Fitting a nanobody to an acyl carrier protein

How can one protein grip a surface where positive charges, negative charges and greasy side chains lie close together? Covering any of them displaces water, which favors association at a nonpolar patch but is costly at a charged group left without a partner. The target here, an acyl carrier protein from the Bacteroidota/Chlorobiota group, poses this problem across its helices and adjoining loops. The binder is a nanobody (VHH), a single antibody domain whose framework carries three variable loops, CDR1 to CDR3.

Target sequence: MEDKFIDALKEALEMEDQEINFDDNFRDYDTWDSLSRLSLIAVLDSEFDVQIEDAKFAKLITVRDLYNAVVPTE

Starting nanobody: QVQLQESGGGLVQAGGSLRLSCAASGSDISESLTTWYRQAPGKQREWVATMESPGNKDYASSVEGRFTLSRDNAKNTVYLQMNSLKPEDTAVYYCNLFRGAGMYWGQGTQVTVSS

The two are predicted to dock like this:
Amino acid sequence: MEDKFIDALKEALEMEDQEINFDDNFRDYDTWDSLSRLSLIAVLDSEFDVQIEDAKFAKLITVRDLYNAVVPTE
Amino acid sequence: QVQLQESGGGLVQAGGSLRLSCAASGSDISESLTTWYRQAPGKQREWVATMESPGNKDYASSVEGRFTLSRDNAKNTVYLQMNSLKPEDTAVYYCNLFRGAGMYWGQGTQVTVSS
């Protein structure tokens, strides 16, 4: 699950040649912009069937925060 | 072009108050989601508070009861009233505005709370 999530994030942010760490602030990535945000939302919807509301998305800081919002606790 | 300008930061004694402003141009804040973040040196950026387009407000637990969001649609400005300030509130405060696909940041305003 973590590997699938990391691969999806790399695809959405065009970071397939780079490492993503769970403690990174994903808004600090060089490729982060309005378009990559939309791509990420689309990838999360298509690959994980998850739709994150803008107000909830605003609270997410790290890659780990994003992962926890995508992966159900149970 | 959308522009955001934070202001109202400064040096204040613990227990004091400041009011931060996030003035927007080029986009209507009444139809936007506005979020305040803060970042202290050497620490991770932290979510502080969010005002949704309908006027719903939400606060981080560390500031709830002390910080209050408001907005003035005629001035296209969101305010963060910070009361009972503590040294741990010291940070650069950033305003972020979302509308549709658009995402915009201000330059930040420094808040320093001395004991």

Residues are numbered sequentially along each chain, without an antibody numbering scheme. All structures and outcomes here come from computation, and none has been measured in an experiment. Each step makes one or two swaps in the nanobody and is compared with the working design, the best one up to that point.

Step 1. What happens when CDR3 takes p.Ala101Phe and p.Met103Leu? Prediction: the variant ranks about level, and neither swap is kept. Like alanine, Phe101 lies against target Leu38 and hydrogen-bonds through its backbone to target Ser34. Leu103 still touches target Trp32 and Ser34, but loses methionine's backbone bond to Ser34 and its contact with target Asp33. Binder Phe98 also reaches target Asp54, with no net benefit.

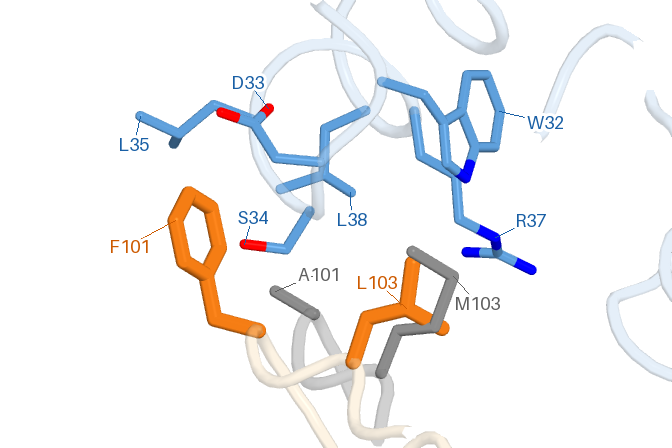
The swaps p.Ala101Phe and p.Met103Leu near target Trp32, Ser34 and Leu38, with old side chains gray, new ones orange and target residues blue. Each close-up shows one of several predicted models, with close polar atoms joined by dashes; the text follows the consensus of the predictions, so the two can differ.

Step 2. How does p.Ala101Leu fare alongside p.Met103Leu? Prediction: binding is essentially unchanged, so the working design stands. Leu101 repeats alanine's contacts, Leu103 touches only target Ser34, and binder Phe98 again meets target Asp54. Position 101 appears to accept larger nonpolar groups, though neither pairing profits.

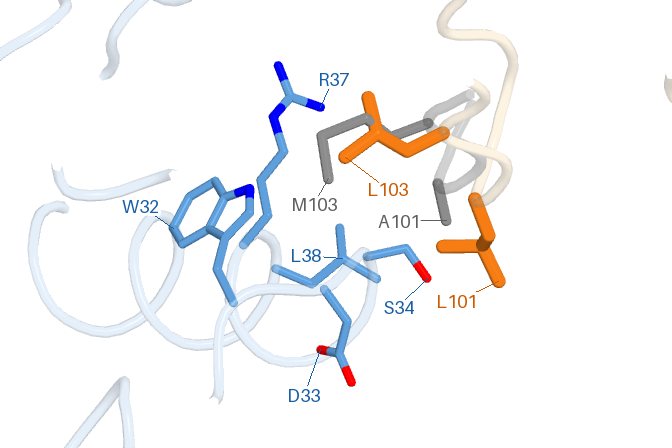
The swaps p.Ala101Leu and p.Met103Leu beside target Trp32, Ser34 and Leu38.

Step 3. What does p.Thr35Val do in CDR1? Prediction: it performs much the same in silico and is set aside. Valine replaces threonine's hydroxyl with a methyl and rests against target Ala58 as before, suggesting that the hydroxyl matters little. Elsewhere, binder Trp105 loses touch with target Arg27.

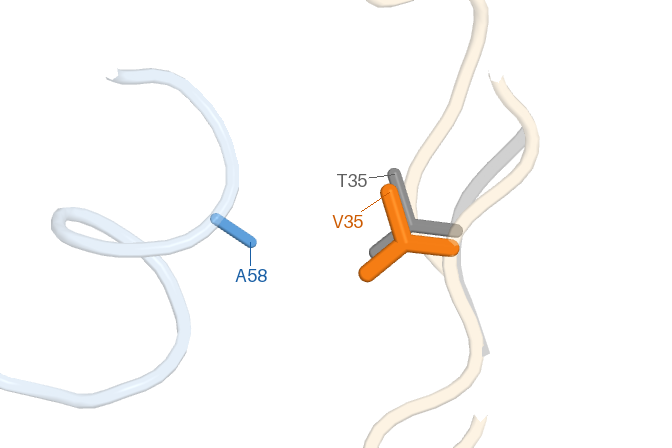
The swap p.Thr35Val next to target Ala58.

Step 4. What follows from p.Leu33Arg in CDR1 with p.Asp58Leu in CDR2? Prediction: the pair ranks lower and is dropped. In the working design, binder Leu33 lies against target Asp54 and Ala55, while binder Asp58 forms a salt bridge, a pairing of opposite charges, with target Lys59. Leucine cannot make that bridge, but the variant has no reliably modelled pose, and either swap could be responsible.

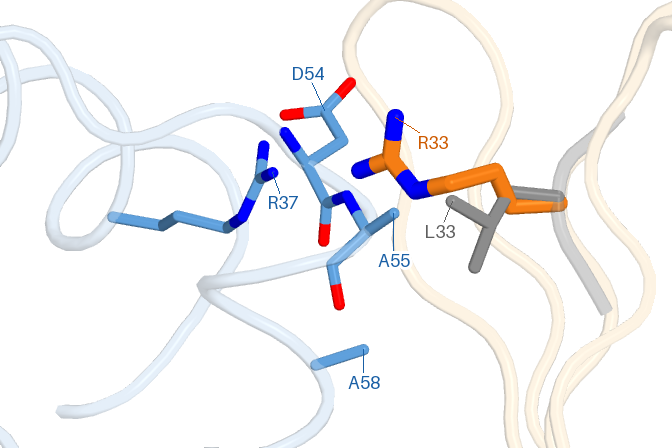
The swap p.Leu33Arg, overlaid on the working design's pose, near target Asp54 and Ala55.

Step 5. And p.Asp58Gln in CDR2 with p.Met103Lys in CDR3? Prediction: this variant is expected to bind more weakly and is discarded. Its placement is too uncertain to read contacts from. Glutamine removes the charge facing target Lys59, and lysine replaces the methionine by target Trp32 with a positive group near target Arg37. Both are plausible penalties.

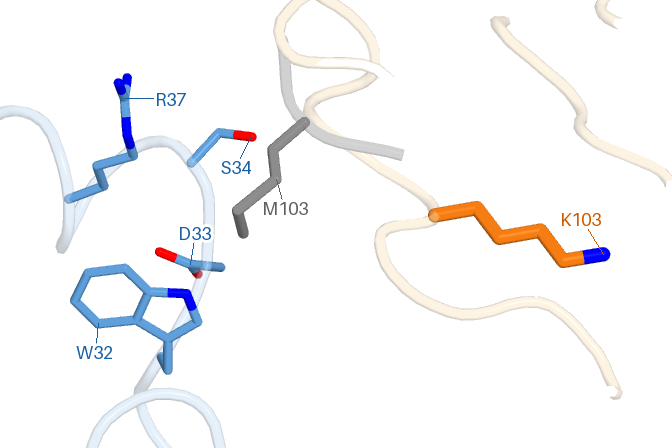
The swap p.Met103Lys, superimposed on the working design's pose, near target Trp32, Ser34 and Arg37.

Step 6. What comes of combining p.Thr35Phe in CDR1 with p.Met103Leu? Prediction: the combination underperforms in silico and goes no further. No dependable docking emerges. Since Leu103 is tolerated in steps 1 and 2, suspicion falls on Phe35, whose ring may crowd the space by target Ala58 that threonine or valine fits.

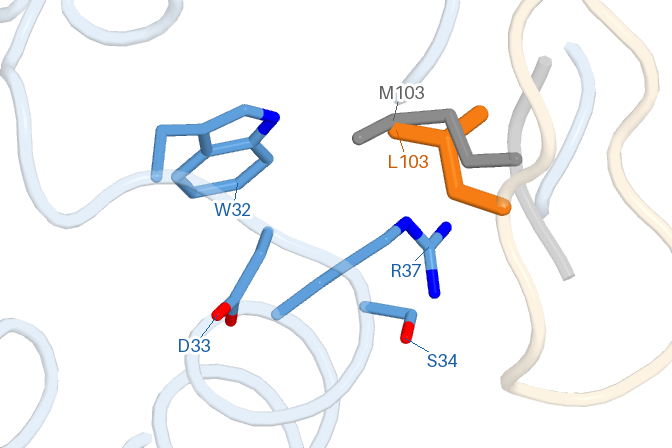
The swap p.Met103Leu with target Trp32, Asp33, Ser34 and Arg37.

Step 7. How does p.Met103Glu behave on its own? Prediction: binding is improved, and this becomes the working design. Where methionine lies against target Trp32 and Asp33, glutamate forms salt bridges with target Arg27 and Arg37 and a hydrogen bond to Trp32. The backbone bond to target Ser34 survives, and binder Phe98 gains contact with target Asp54. The likely lesson is that a spot able to hold a greasy side chain may be better served by a charge that satisfies its polar neighbors.

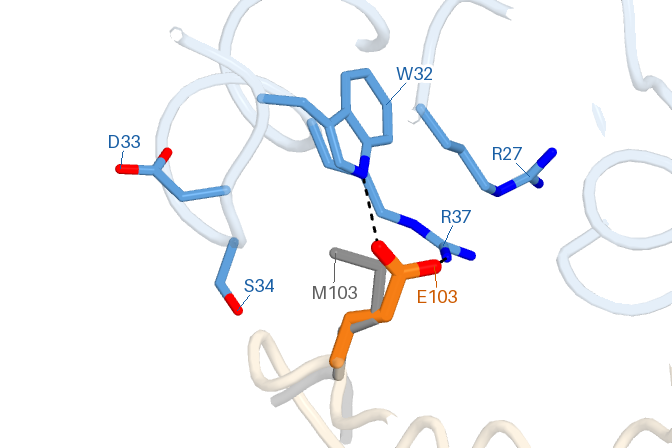
The swap p.Met103Glu among target Arg27, Trp32, Ser34 and Arg37.

Step 8. What about p.Thr50Val and p.Asp58Tyr, both in CDR2? Prediction: the pair ranks far lower and is rejected. Binder Thr50 only grazes target Ala58 to begin with, whereas binder Asp58 supplies the bridge to target Lys59. Losing that charge is a reasonable suspect, but with two swaps and no trustworthy pose, the cause stays open.

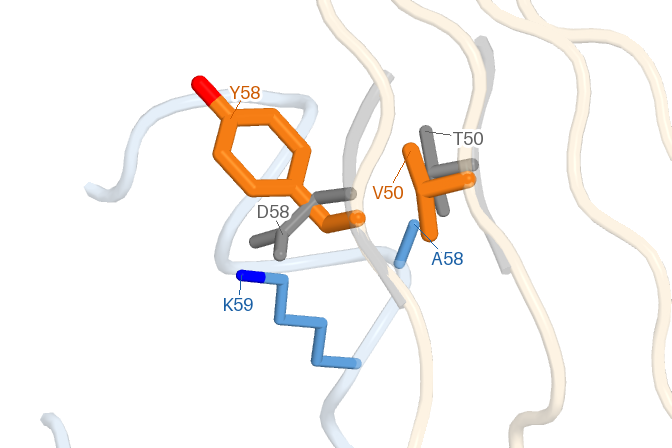
The swaps p.Thr50Val and p.Asp58Tyr near target Ala58 and Lys59.

Step 9. What is the effect of p.Leu33Val in CDR1 with p.Glu103Asp in CDR3? Prediction: together they are computed to destabilize the complex, so both are reverted. Each side chain is a carbon shorter. Val33 only brushes target Asp54 and Ala55. Asp103 keeps the hydrogen bonds to target Trp32 and Ser34 and touches Arg37, but loses both salt bridges. Binder Thr35 gains contact with target Ala58, while binder Gln44 loses its bond to target Asp23. Reach may matter at both swapped positions.

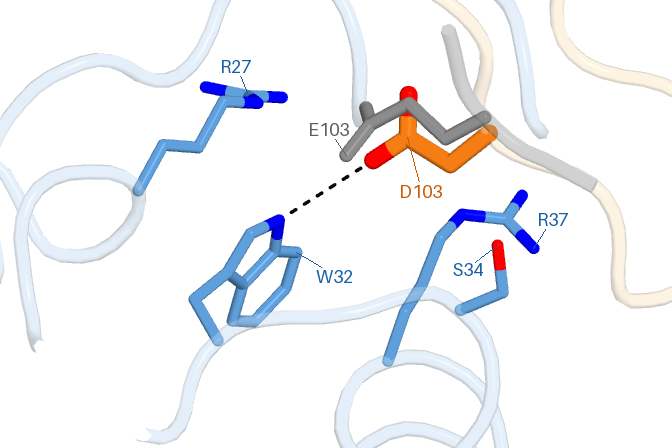
The swap p.Glu103Asp with target Arg27, Trp32, Ser34 and Arg37.

Step 10. Where do p.Leu33Tyr in CDR1 and p.Gly102Ser in CDR3 lead? Prediction: binding is reduced, and the working design stays. Tyr33 covers target Asp54 and Ala55 as leucine does, and Ser102, like glycine, skims target Ser34. Binder Gln44 loses contact with target Ile61, but these small differences do not clearly explain the decline.

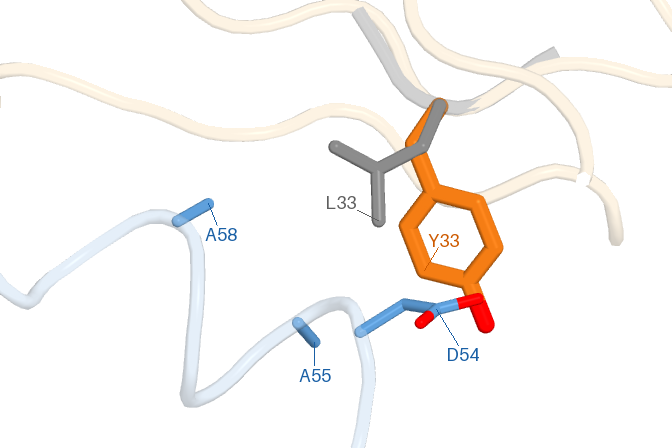
The swap p.Leu33Tyr near target Asp54, Ala55 and Ala58.

Step 11. How does CDR3 respond to p.Phe98Trp and p.Ala101Trp? Prediction: the variant is expected to bind more tightly, and both swaps are carried forward. Trp98 keeps phenylalanine's contacts with target Arg37 and Asp54, extends to Leu38, and hydrogen-bonds to Asp54. Tryptophan suits such a mixed patch because it offers both a broad ring and an NH donor. Trp101 makes only glancing contact with target Ser34 and Leu38, giving up alanine's backbone bond. The contacts point toward Trp98, although neither swap is tested alone.

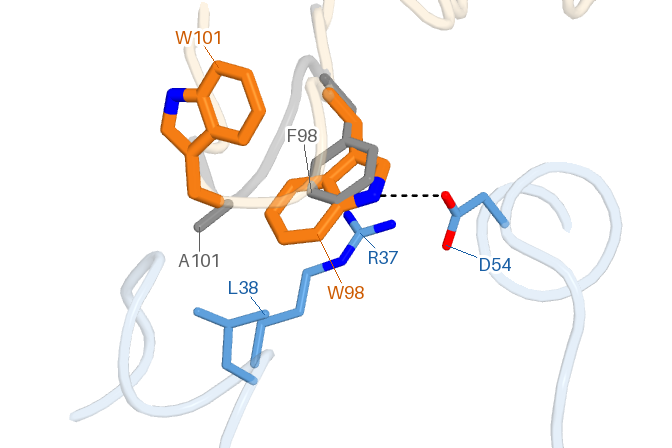
The swaps p.Phe98Trp and p.Ala101Trp beside target Arg37, Leu38 and Asp54.

Step 12. What does p.Lys57Thr do in CDR2? Prediction: the ranking hardly moves, and lysine stays. Neither residue makes a lasting contact with the target, so being next to an interface residue in sequence does not guarantee influence.

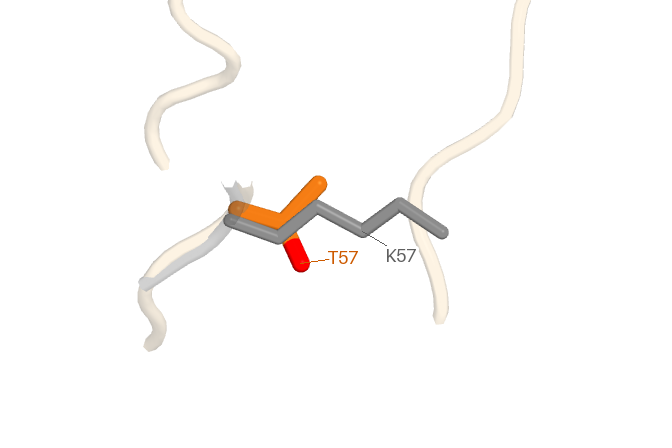
The swap p.Lys57Thr, with no target residue close enough to draw.

Step 13. What happens with p.Thr50Tyr in the same loop? Prediction: binding is about the same, and the swap is not adopted. Tyrosine exchanges threonine's faint touch on target Ala58 for contacts with target Ala55 and Lys59, while binder Leu33 loses its hold on Ala55. The gain and loss may simply cancel.

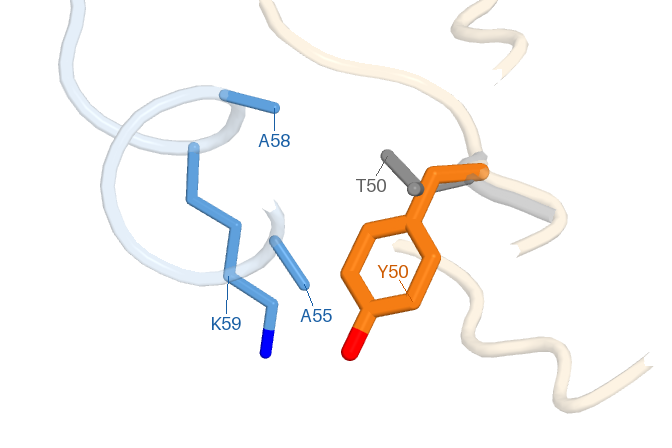
The swap p.Thr50Tyr near target Ala55, Ala58 and Lys59.

Step 14. How does p.Asp28Lys fare in the nanobody's CDR1? Prediction: it ranks alongside the working design without replacing it. The charge is reversed, but this position has no consistent target partner before or after.

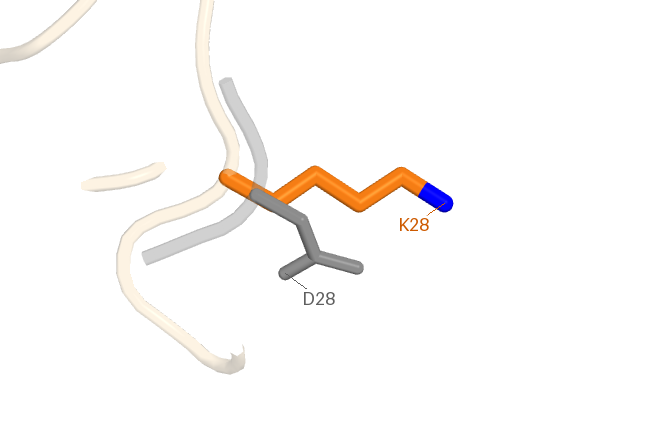
The swap p.Asp28Lys, with no target residue within drawing range.

Step 15. What results from p.Glu103Phe in CDR3? Prediction: it greatly underperforms in silico, and glutamate is retained. The variant cannot be placed with confidence. Phenylalanine can neither form salt bridges with target Arg27 and Arg37 nor accept glutamate's hydrogen bond from Trp32, and its rigid ring may also fit poorly. As a lone swap, it ties the loss to position 103.

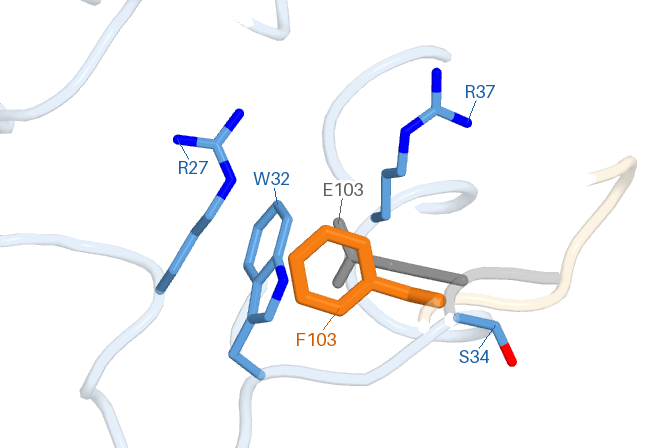
The swap p.Glu103Phe among target Arg27, Trp32, Ser34 and Arg37.

Step 16. What if p.Asp28Lys comes with p.Arg99Asp in CDR3? Prediction: the pair is computed to stabilize the complex and joins the working design. Neither position holds a persistent target contact, so the contacts offer no explanation. Because Lys28 alone is neutral in step 14, Asp99 is implicated, either by itself or with Lys28. It might influence loop shape or reduce positive charge near the target's arginines.

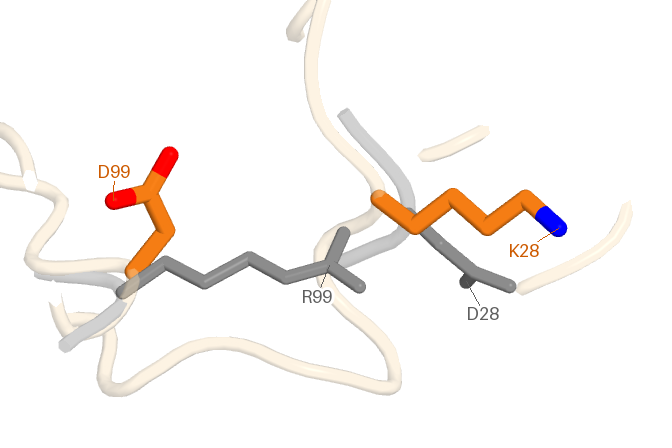
The swaps p.Asp28Lys and p.Arg99Asp, with no target residue near enough to show.

Step 17. How do p.Trp98Ala and p.Trp101Ile perform in CDR3? Prediction: the variant ranks lower, and both tryptophans remain. Ala98 touches only target Arg37, surrendering Leu38 and the hydrogen bond to Asp54. Ile101 lightly meets target Ser34, Leu35 and Leu38. Binder Glu103 adjusts its contacts with target Ser34 and Arg37, and binder Tyr104 reaches Ser34, apparently without making up for the lost rings.

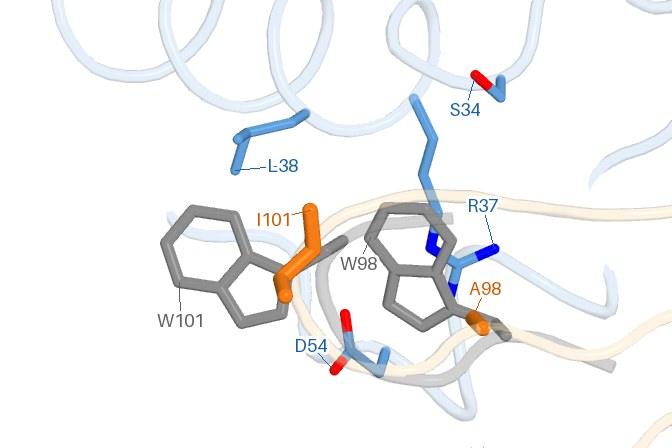
The swaps p.Trp98Ala and p.Trp101Ile near target Ser34, Arg37, Leu38 and Asp54.

Step 18. And p.Trp98Asp with p.Gly100Val in that loop? Prediction: binding is sharply reduced, and the pair is abandoned. Asp98 gains a salt bridge to target Arg37, but replaces tryptophan's ring and hydrogen bond with a negative charge close to target Asp54. Val100 loses glycine's slight contact with target Leu38 and may strain the loop. A new salt bridge has to be weighed against everything around it.

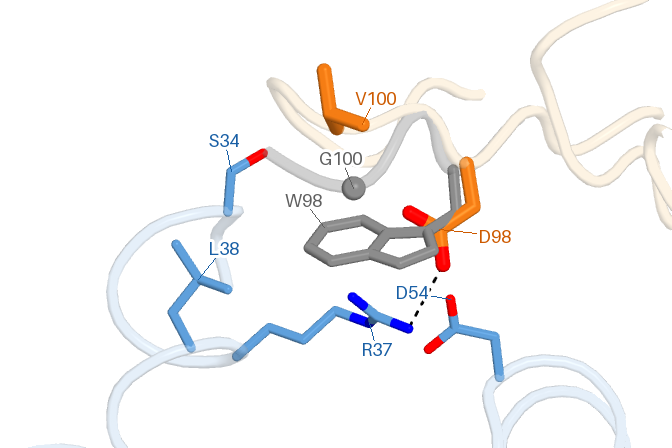
The swaps p.Trp98Asp and p.Gly100Val beside target Arg37, Leu38 and Asp54.

Step 19. What do p.Asp58Gln in CDR2 and p.Trp98Tyr in CDR3 bring? Prediction: the variant is expected to bind more weakly and is not kept. Gln58 turns the salt bridge with target Lys59 into a hydrogen bond. Tyr98 still lies against target Arg37 and Asp54, but misses Leu38 and makes no hydrogen bond to Asp54. Both substitutes look conservative, yet each gives something up.

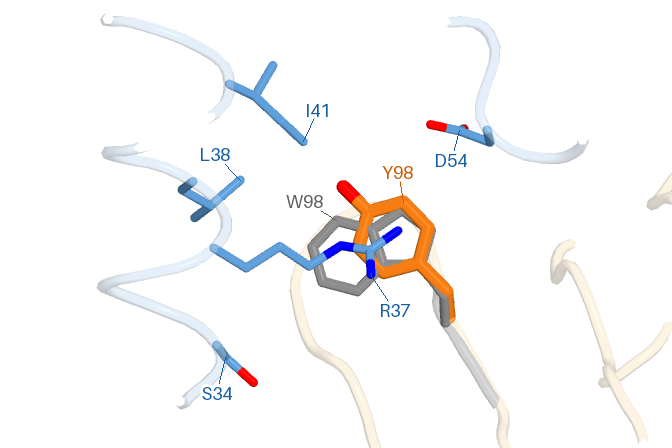
The swap p.Trp98Tyr with target Arg37, Leu38, Ile41 and Asp54.

The best design overall comes from step 16 and carries p.Asp28Lys, p.Phe98Trp, p.Arg99Asp, p.Ala101Trp and p.Met103Glu. It ranks far higher than the start, and its interface is predicted with confidence.

Final nanobody: QVQLQESGGGLVQAGGSLRLSCAASGSKISESLTTWYRQAPGKQREWVATMESPGNKDYASSVEGRFTLSRDNAKNTVYLQMNSLKPEDTAVYYCNLWDGWGEYWGQGTQVTVSS

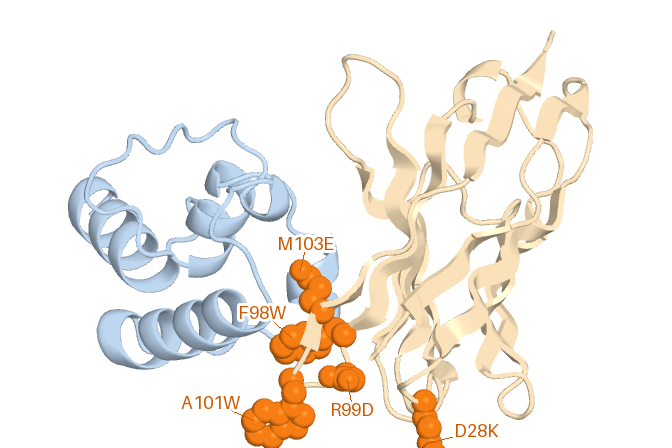
The whole final complex, with the target pale blue, the binder pale orange and side chains that differ from the start as orange spheres.

What does this target want from a binder? The predictions most clearly favor glutamate at binder position 103, long enough to bridge target Arg27 and Arg37 while hydrogen-bonding to Trp32. With less certainty, since those swaps come in pairs, they favor tryptophan at 98 across target Arg37, Leu38 and Asp54, aspartate at 58 facing target Lys59, and leucine at 33 against target Asp54 and Ala55. Position 101 appears permissive, and the benefit associated with Asp99 remains unexplained.

The modelled interface also rests on binder residues that are never varied. Framework Tyr37 bonds to the backbone of target Ala58 and touches Ile61, Gln44 bonds to target Asp23 and Asn25, and Arg45 pairs with target Asp28. Framework Trp47 and Trp105 lie against target Lys59 and Arg27 respectively, and Glu52 in CDR2 meets target Ala55.

The predictions argue against phenylalanine at binder position 103 and, more tentatively, against lysine or aspartate there, a bulky ring at 35, an uncharged residue at 58, and a small or acidic one at 98. They favor side chains whose charge, reach and shape suit several target neighbors at once.